The target is MazF, a putative endoribonuclease from Actinomycetes. The site on it is a patchwork of loops, strands and helix, and the binder is an antibody Fv. All structures and changes in binding here come from computation, not experiment.

Target: MNRGEIWTVAGGVYAGKPRPAVIVQDDLFDATRSVTVAPMTSALLDAPLMRIRIAGRDGRLSGLDHDSDVMIDKLTTVRRSNVHARVGRLTAEQVVEVERAMMAFLGLAR

Starting Fv: VH: QVQLQESGPGLVKPSETLSLTCAVSGHSIVSSYRWGWIRQPPGRGLEWIGSILYGGPTFTNPSLKSRATISVDTSKNQFSLKLNSVTAADTAVYYCARIRGVELSFEYWGQGTLVTVSS VL: DIQLTQSPSFLSASVGDRVTIICRASQGIVMALAWYQQKPGKAPKLLIYAADDLESGVPSRFSGSGSGTEFTLTISSLQPEDFATYYCQQYLNNLLTFGQGTKVEIK

The predicted pose of the binder on its target:
């Protein structure tokens, strides 16, 4: 799994049904037991910098069935064993958008 | 309104290649979904063969991985299965299907086509 | 490889009966399970996904439950059109598997 890919996460703190999440951890840290992700939701919210919209139908790389938001305000670290199925990936432009939003949300782009 | 239709030879000789095509109408195969093949030997259960995410990876049943190839023809809105070196054990009804991206369930199925492997 | 075992393999029932079919997974799959109905000579039809979510257009007499390794499909009041073979399918990871099926016959 690599940064910018979308995978299902289930088990652990994600108890219940599998949910899509974007890998936001840099590929340099590919040997860690856990991985940091940004969860995705179809419960859309127009909140720039906290939510990045990914189109389901026009996002053929994303593999998503519906329009979804990347939740920048919900960054979560999970065990790699709880990351299960590859859904798709973000475009390079979408990865940059997510990176900018994370910097803003964490106060690093002042 | 999504429809899937299998096509290909109904009879294949042992050791040859089984080749099937699934025509998709009412929806583009360059979409947010996976496209897959399932088979069912007469009077037996369902076996997933493999699936392809357009623009992404292919996933194949480990028992068939060395023999099965799935491909896409976007200009014809079709995807295909090739199964090499067939034997009588490969006799089955073959289905194509659309698979959801997150809940990897088989949402729409073709009507199925019987392929018989015999001399 | 995640194996699914259904029980019973065969079930004889009357119209109006409550029918219960069990699917057991060889390892935990959380709630990544679907149920299908198949009538002779027809393609399977999706009934339930995510263990307990009813597919659109499926009658409410069908329900699913369970998580982890044990799952149940229930038909609350069997109808004539429900005599069929039922399959469970797991989708936790990229390698999909089906149960061996449960045939529901008229008594």

The site includes the target's K17, R60, D65 and H84 through R89. Binder residues are marked heavy or light and numbered sequentially along each chain. Each step modifies the running best, initially the starting Fv.

If we make light D53Q, where the aspartate forms a salt bridge with target K17, do we lose affinity?

Yes, predicted affinity falls sharply, and no reliable pose emerges. Glutamine can hydrogen bond but lacks the negative charge that K17 probably needs.

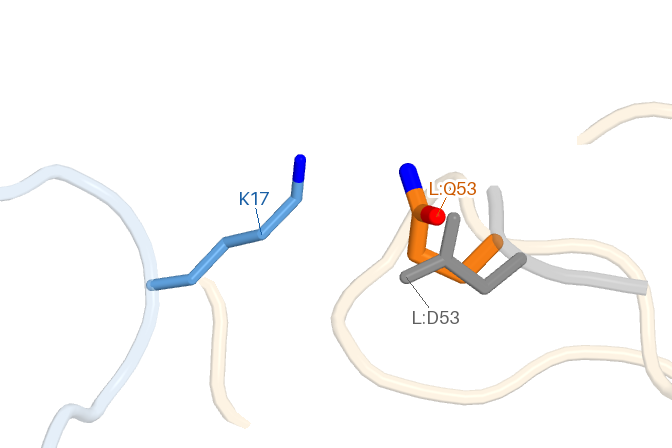
Light D53Q beside target K17, with the old side chain gray, the new one orange and the target blue. Only one of the repeated predictions is pictured each time, with dashes for its possible hydrogen bonds; the description keeps to bonds found in a majority of the models.

Heavy S32 hydrogen bonds to the backbone of target G56 and L64, and light L92 rests against target H84. Is heavy S32Q + light L92Q worth pursuing for binding?

No, it is predicted to bind worse. Heavy Q32 reaches target R60 and keeps only the L64 hydrogen bond. Light Q92 still meets H84, but light V30 and A32 lose target G16 and P18, suggesting the light chain shifts.

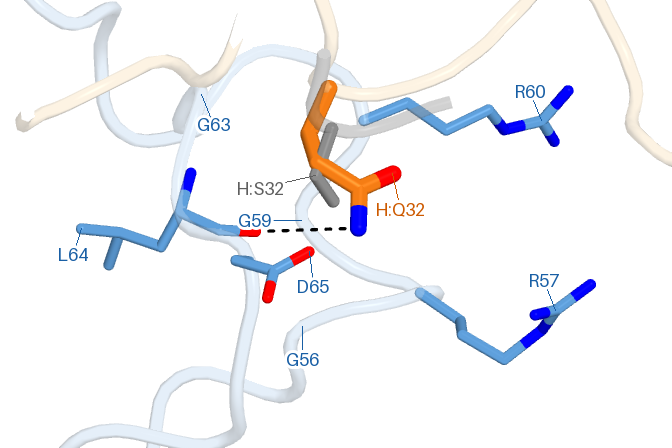
Heavy S32Q near target G56, R60, G63 and L64.

Does light D53T, replacing the aspartate paired with target K17, bring about stronger binding than the running best?

No, modelled binding weakens. Threonine only grazes K17. Lost charge again seems responsible, though the contacts don't explain why threonine costs less than glutamine.

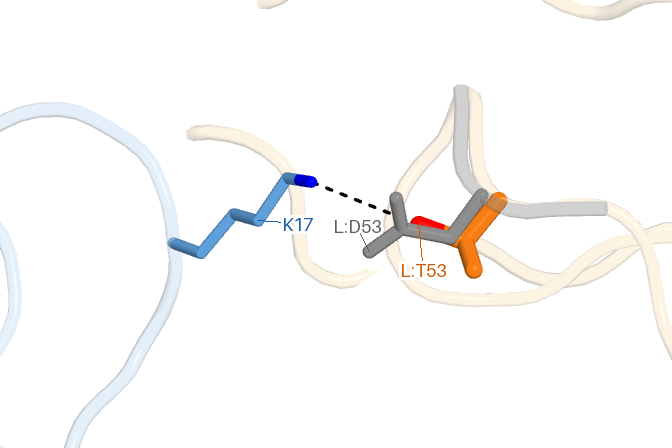
Light D53T beside target K17.

Heavy R100 brushes target D65, and light V30 lies against target A10 and G16. If we make heavy R100T + light V30I, do we lose affinity?

Yes, computed affinity drops steeply, and the binder cannot be placed with confidence. Removing a positive charge near D65 or crowding the target's loop could each be responsible.

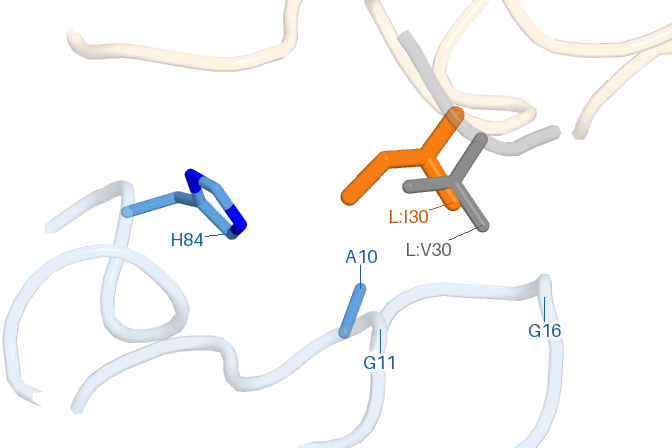
Light V30I near target A10, G11 and G16.

The backbone of heavy G101 hydrogen bonds to target D65, and light L92 contacts target H84. Is heavy G101I + light L92V worth pursuing?

No, it is expected to bind far worse, with no dependable pose. A branched side chain may not fit where glycine brings the backbone so close, though the shorter valine could also contribute.

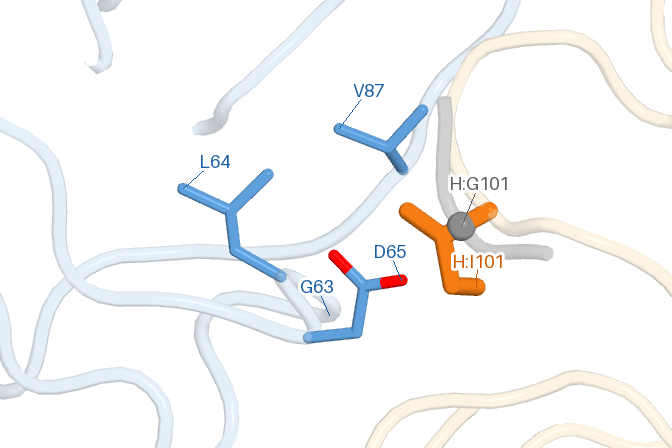
Heavy G101I near target G63, L64, D65 and V87.

Heavy R100 skims target D65, and light D52 makes another salt bridge to target K17. Does heavy R100H + light D52N strengthen binding?

No, predicted binding weakens greatly, and the pose becomes uncertain. Each substitution largely or wholly removes a charge facing its opposite, so either could be costly.

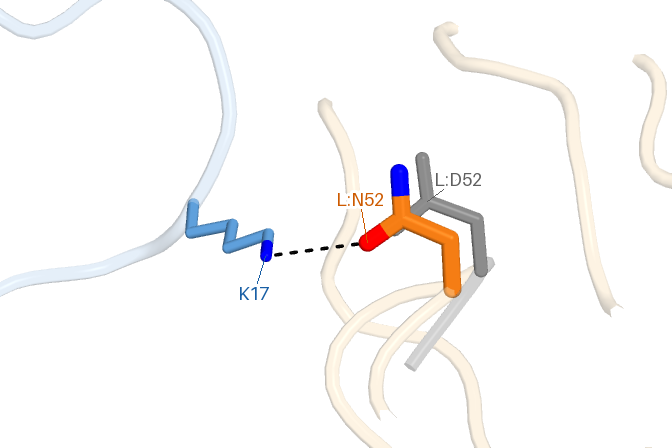
Light D52N beside target K17.

If we make heavy G101R + light L92T, changing the glycine bonded to target D65 and the leucine against target H84, do we lose affinity?

Yes, modelled affinity falls heavily, leaving no credible pose. Arginine might complement D65, but lack of room would fit both glycine replacements. Light L92 changes both times, however, so the cause stays open.

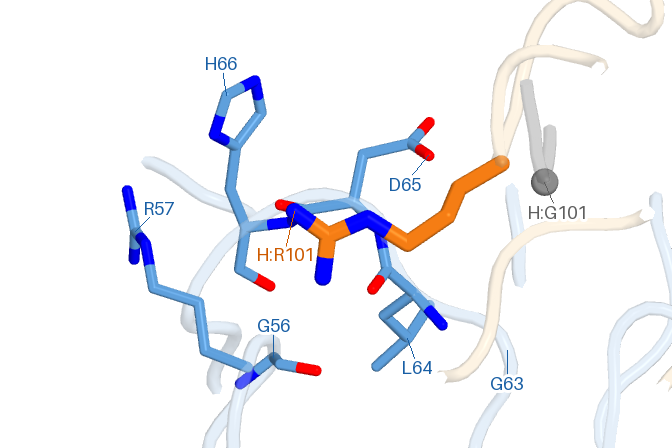
Heavy G101R, overlaid on the earlier design's pose, near target G63, L64 and D65.

Heavy R34 hydrogen bonds to the backbone of target R86, and heavy Y54 leans on target R60. Is heavy R34K + Y54F worth pursuing?

Yes, it is predicted to bind better and becomes the running best. Heavy K34 bonds to the backbone of target V87 and nestles against that residue, while heavy F54 just grazes target L61. The shorter lysine may sit more comfortably along this strand.

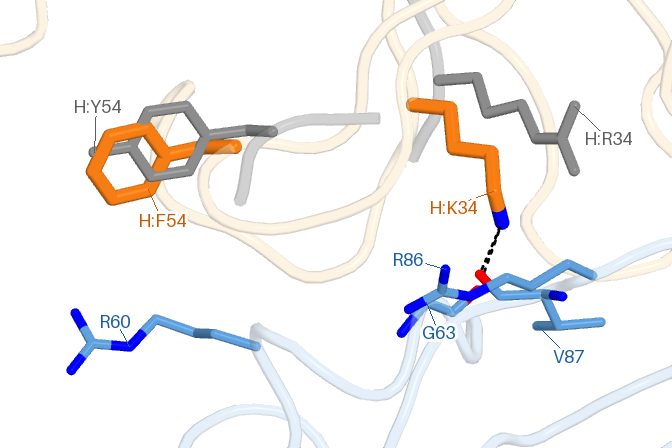
Heavy R34K + Y54F near target R60, G63, R86 and V87.

Does heavy K34R, replacing the lysine that holds target V87, bring about stronger binding?

No, computed binding weakens. The hydrogen bond returns to target R86, and heavy S32 loses its packing against target L64. Lysine therefore helps in this background, plausibly by engaging V87.

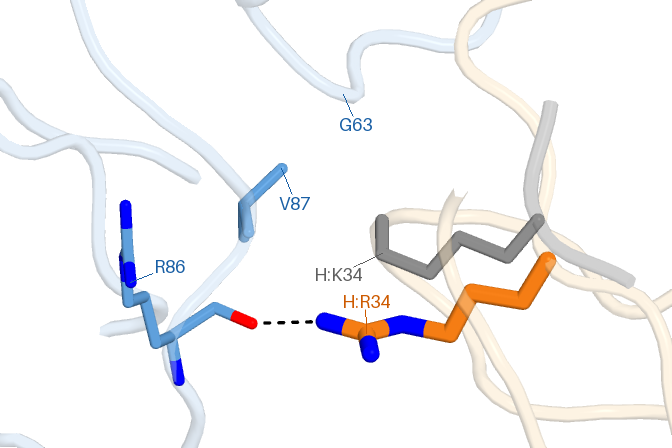
Heavy K34R near target G63, R86 and V87.

Heavy K34 bonds to target V87, while heavy F106 has no lasting target contact. If we make heavy K34R + F106M, do we lose affinity?

Yes, predicted affinity falls. Arginine again bonds to target R86, and methionine makes no stable contact. Heavy V102 gains contact with V87, apparently too little to compensate.

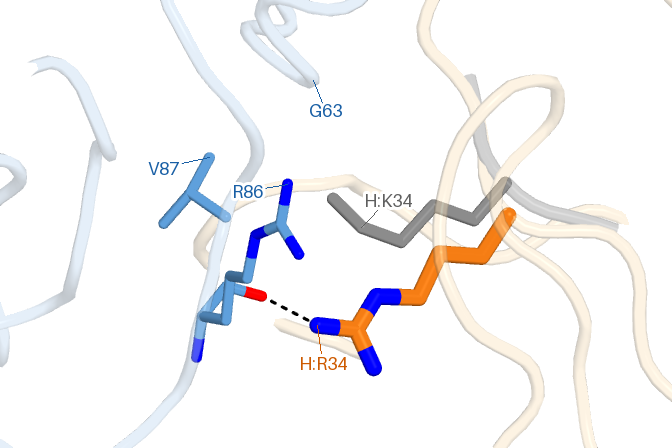
Heavy K34R, from the variant with heavy F106M, near target G63, R86 and V87.

Light V30 touches target A10 and G16, and light A50 sits against target K17. Is light V30N + A50V worth pursuing?

No, it is expected to bind much worse, and its placement is unreliable. Asparagine puts polarity in a nonpolar contact, and valine may crowd K17. Neither is tested alone.

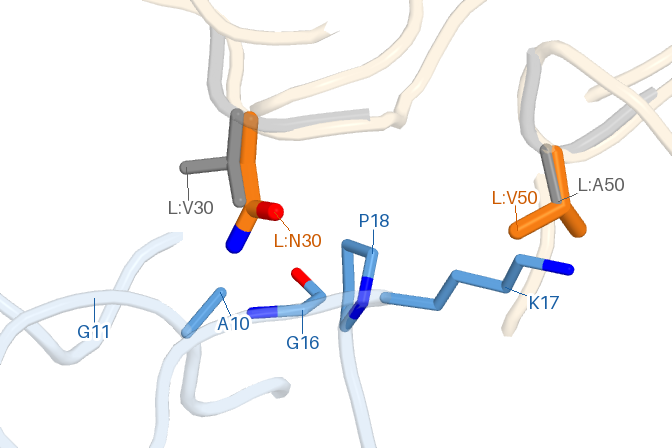
Light V30N + A50V, overlaid on the earlier design's pose, near target A10, G16, K17 and P18.

Light D53 pairs with target K17, while light N94 touches target A85 and hydrogen bonds to the R86 backbone. Does light D53P + N94V strengthen binding?

No, modelled binding weakens drastically, with no trustworthy pose. Neither new side chain can make its predecessor's polar interaction, and proline may also distort the loop.

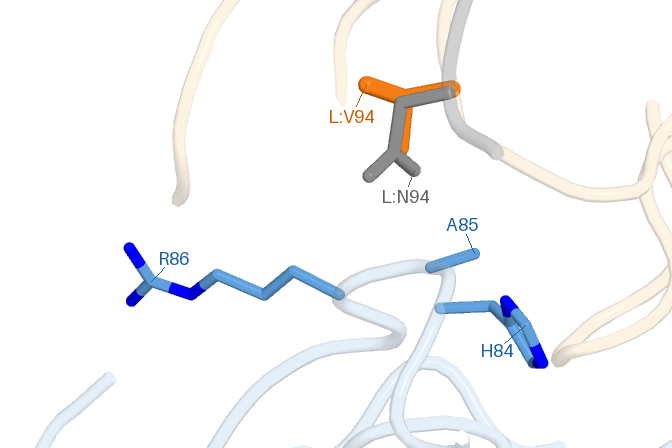
Light N94V, overlaid on the earlier design's pose, near target H84, A85 and R86.

If we make heavy S32G, where serine touches target G63 and L64 and bonds to the G56 and L64 backbone, do we lose affinity?

No, we gain predicted affinity, and this becomes the running best. Glycine gives up those contacts and merely brushes target R60, so contacts don't explain the gain. Extra room or backbone freedom may help, consistent with the larger glutamine's poorer showing.

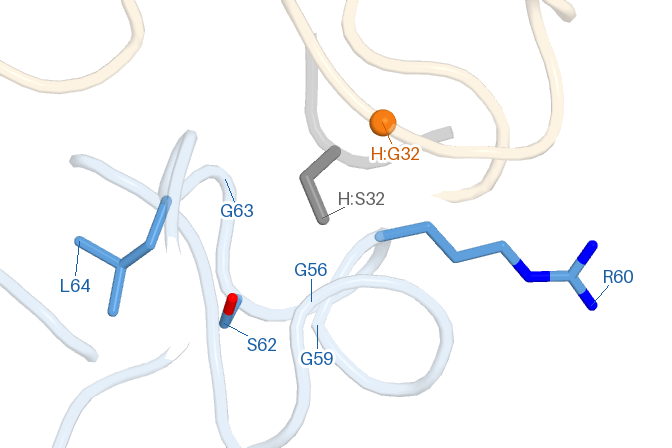
Heavy S32G near target G56, R60, G63 and L64.

Heavy F59 grazes target R86, and light N94 bonds to that residue's backbone. Is heavy F59Y + light N94L worth pursuing?

No, it is computed to bind far worse. Tyrosine still only grazes R86. Leucine lies against target A85 and R86 but cannot supply the hydrogen bond, the likelier cause of the loss.

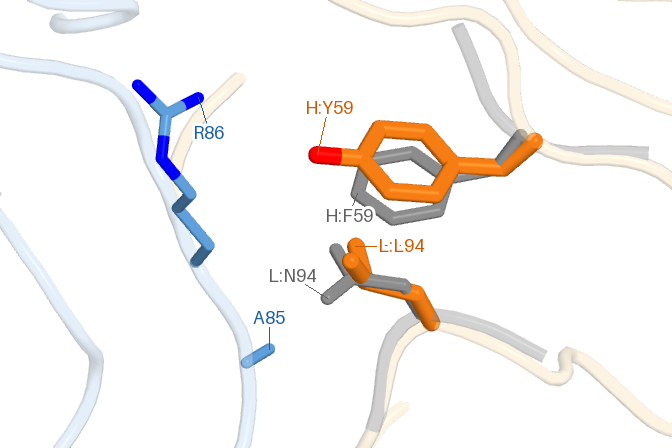
Heavy F59Y + light N94L near target A85 and R86.

Heavy L104 lightly touches target A85, and light L92 rests on target H84. Does heavy L104A + light L92Q bring about stronger binding?

No, predicted binding weakens severely. Glutamine adds a hydrogen bond to H84, but alanine loses A85, heavy K34 loses its bond to target V87, and light A32 leaves target P18. The two leucines may help seat the surrounding loops.

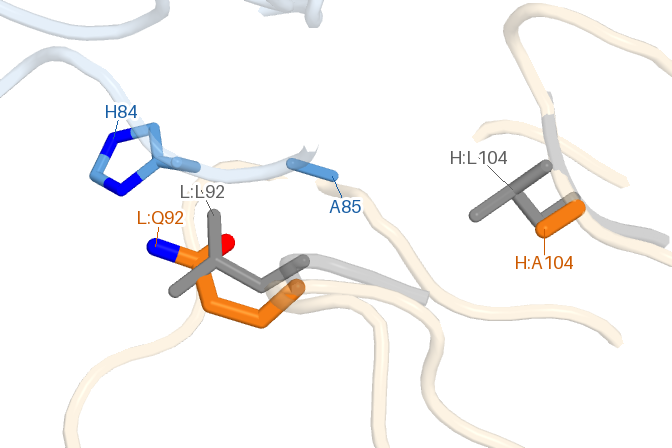
Heavy L104A + light L92Q near target H84 and A85.

Heavy K34 bonds to the backbone of target V87, and heavy G56 has no persistent target contact. If we make heavy K34R + G56D, do we lose affinity?

No, modelled affinity rises, and both substitutions are kept. Heavy D56 forms a salt bridge with target R86, and heavy R34 now retains the V87 bond. Heavy F59 and light N94 close in on R86, and heavy R100 on target D65. Since arginine fared worse earlier, the aspartate probably drives the gain, though it is not tested alone.

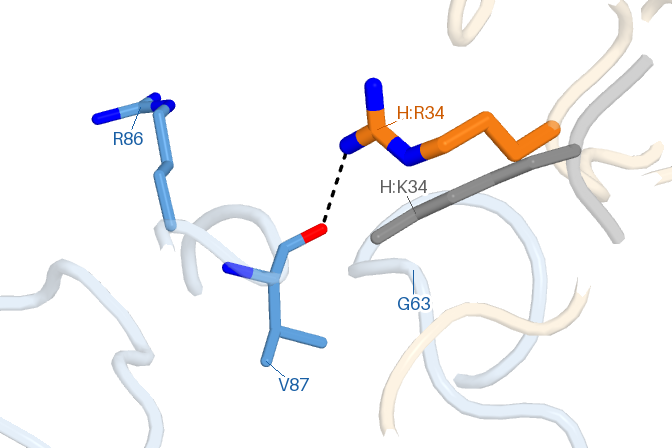
Heavy K34R, from the variant with heavy G56D, near target G63, R86 and V87.

This last design is the best overall. It differs from the start by heavy S32G + Y54F + G56D and is predicted to bind far better, with a confidently modelled interface.

Final Fv: VH: QVQLQESGPGLVKPSETLSLTCAVSGHSIVSGYRWGWIRQPPGRGLEWIGSILFGDPTFTNPSLKSRATISVDTSKNQFSLKLNSVTAADTAVYYCARIRGVELSFEYWGQGTLVTVSS VL: DIQLTQSPSFLSASVGDRVTIICRASQGIVMALAWYQQKPGKAPKLLIYAADDLESGVPSRFSGSGSGTEFTLTISSLQPEDFATYYCQQYLNNLLTFGQGTKVEIK

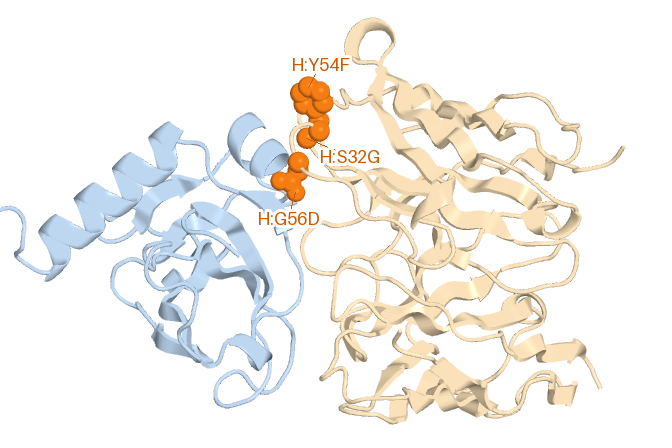
The final complex, with the target pale blue, the binder pale orange and side chains that differ from the start as orange spheres.

What does this target want from a binder?

The predictions favor acidic partners for its basic residues: light D52 and D53 for target K17, and heavy D56 for target R86. They also favor hydrogen bonds to the target's backbone, from light N94 to R86 and from lysine or arginine at heavy 34 to V87.

Elsewhere, the best design keeps glycine at heavy 32 and 101, with the latter's backbone and heavy R100 meeting target D65. Nonpolar contacts complete the interface: heavy V102 against target P20 and V87, light V30, M31, A32 and A50 along target A10 and G16 through P18, and light L92 against target H84.

The predictions argue most clearly against neutralizing light D53. Paired substitutions, where blame is less certain, also discourage neutralizing light D52 or heavy R100, adding bulk at heavy 32 or 101, making light N94 nonpolar, and replacing light V30 or L92.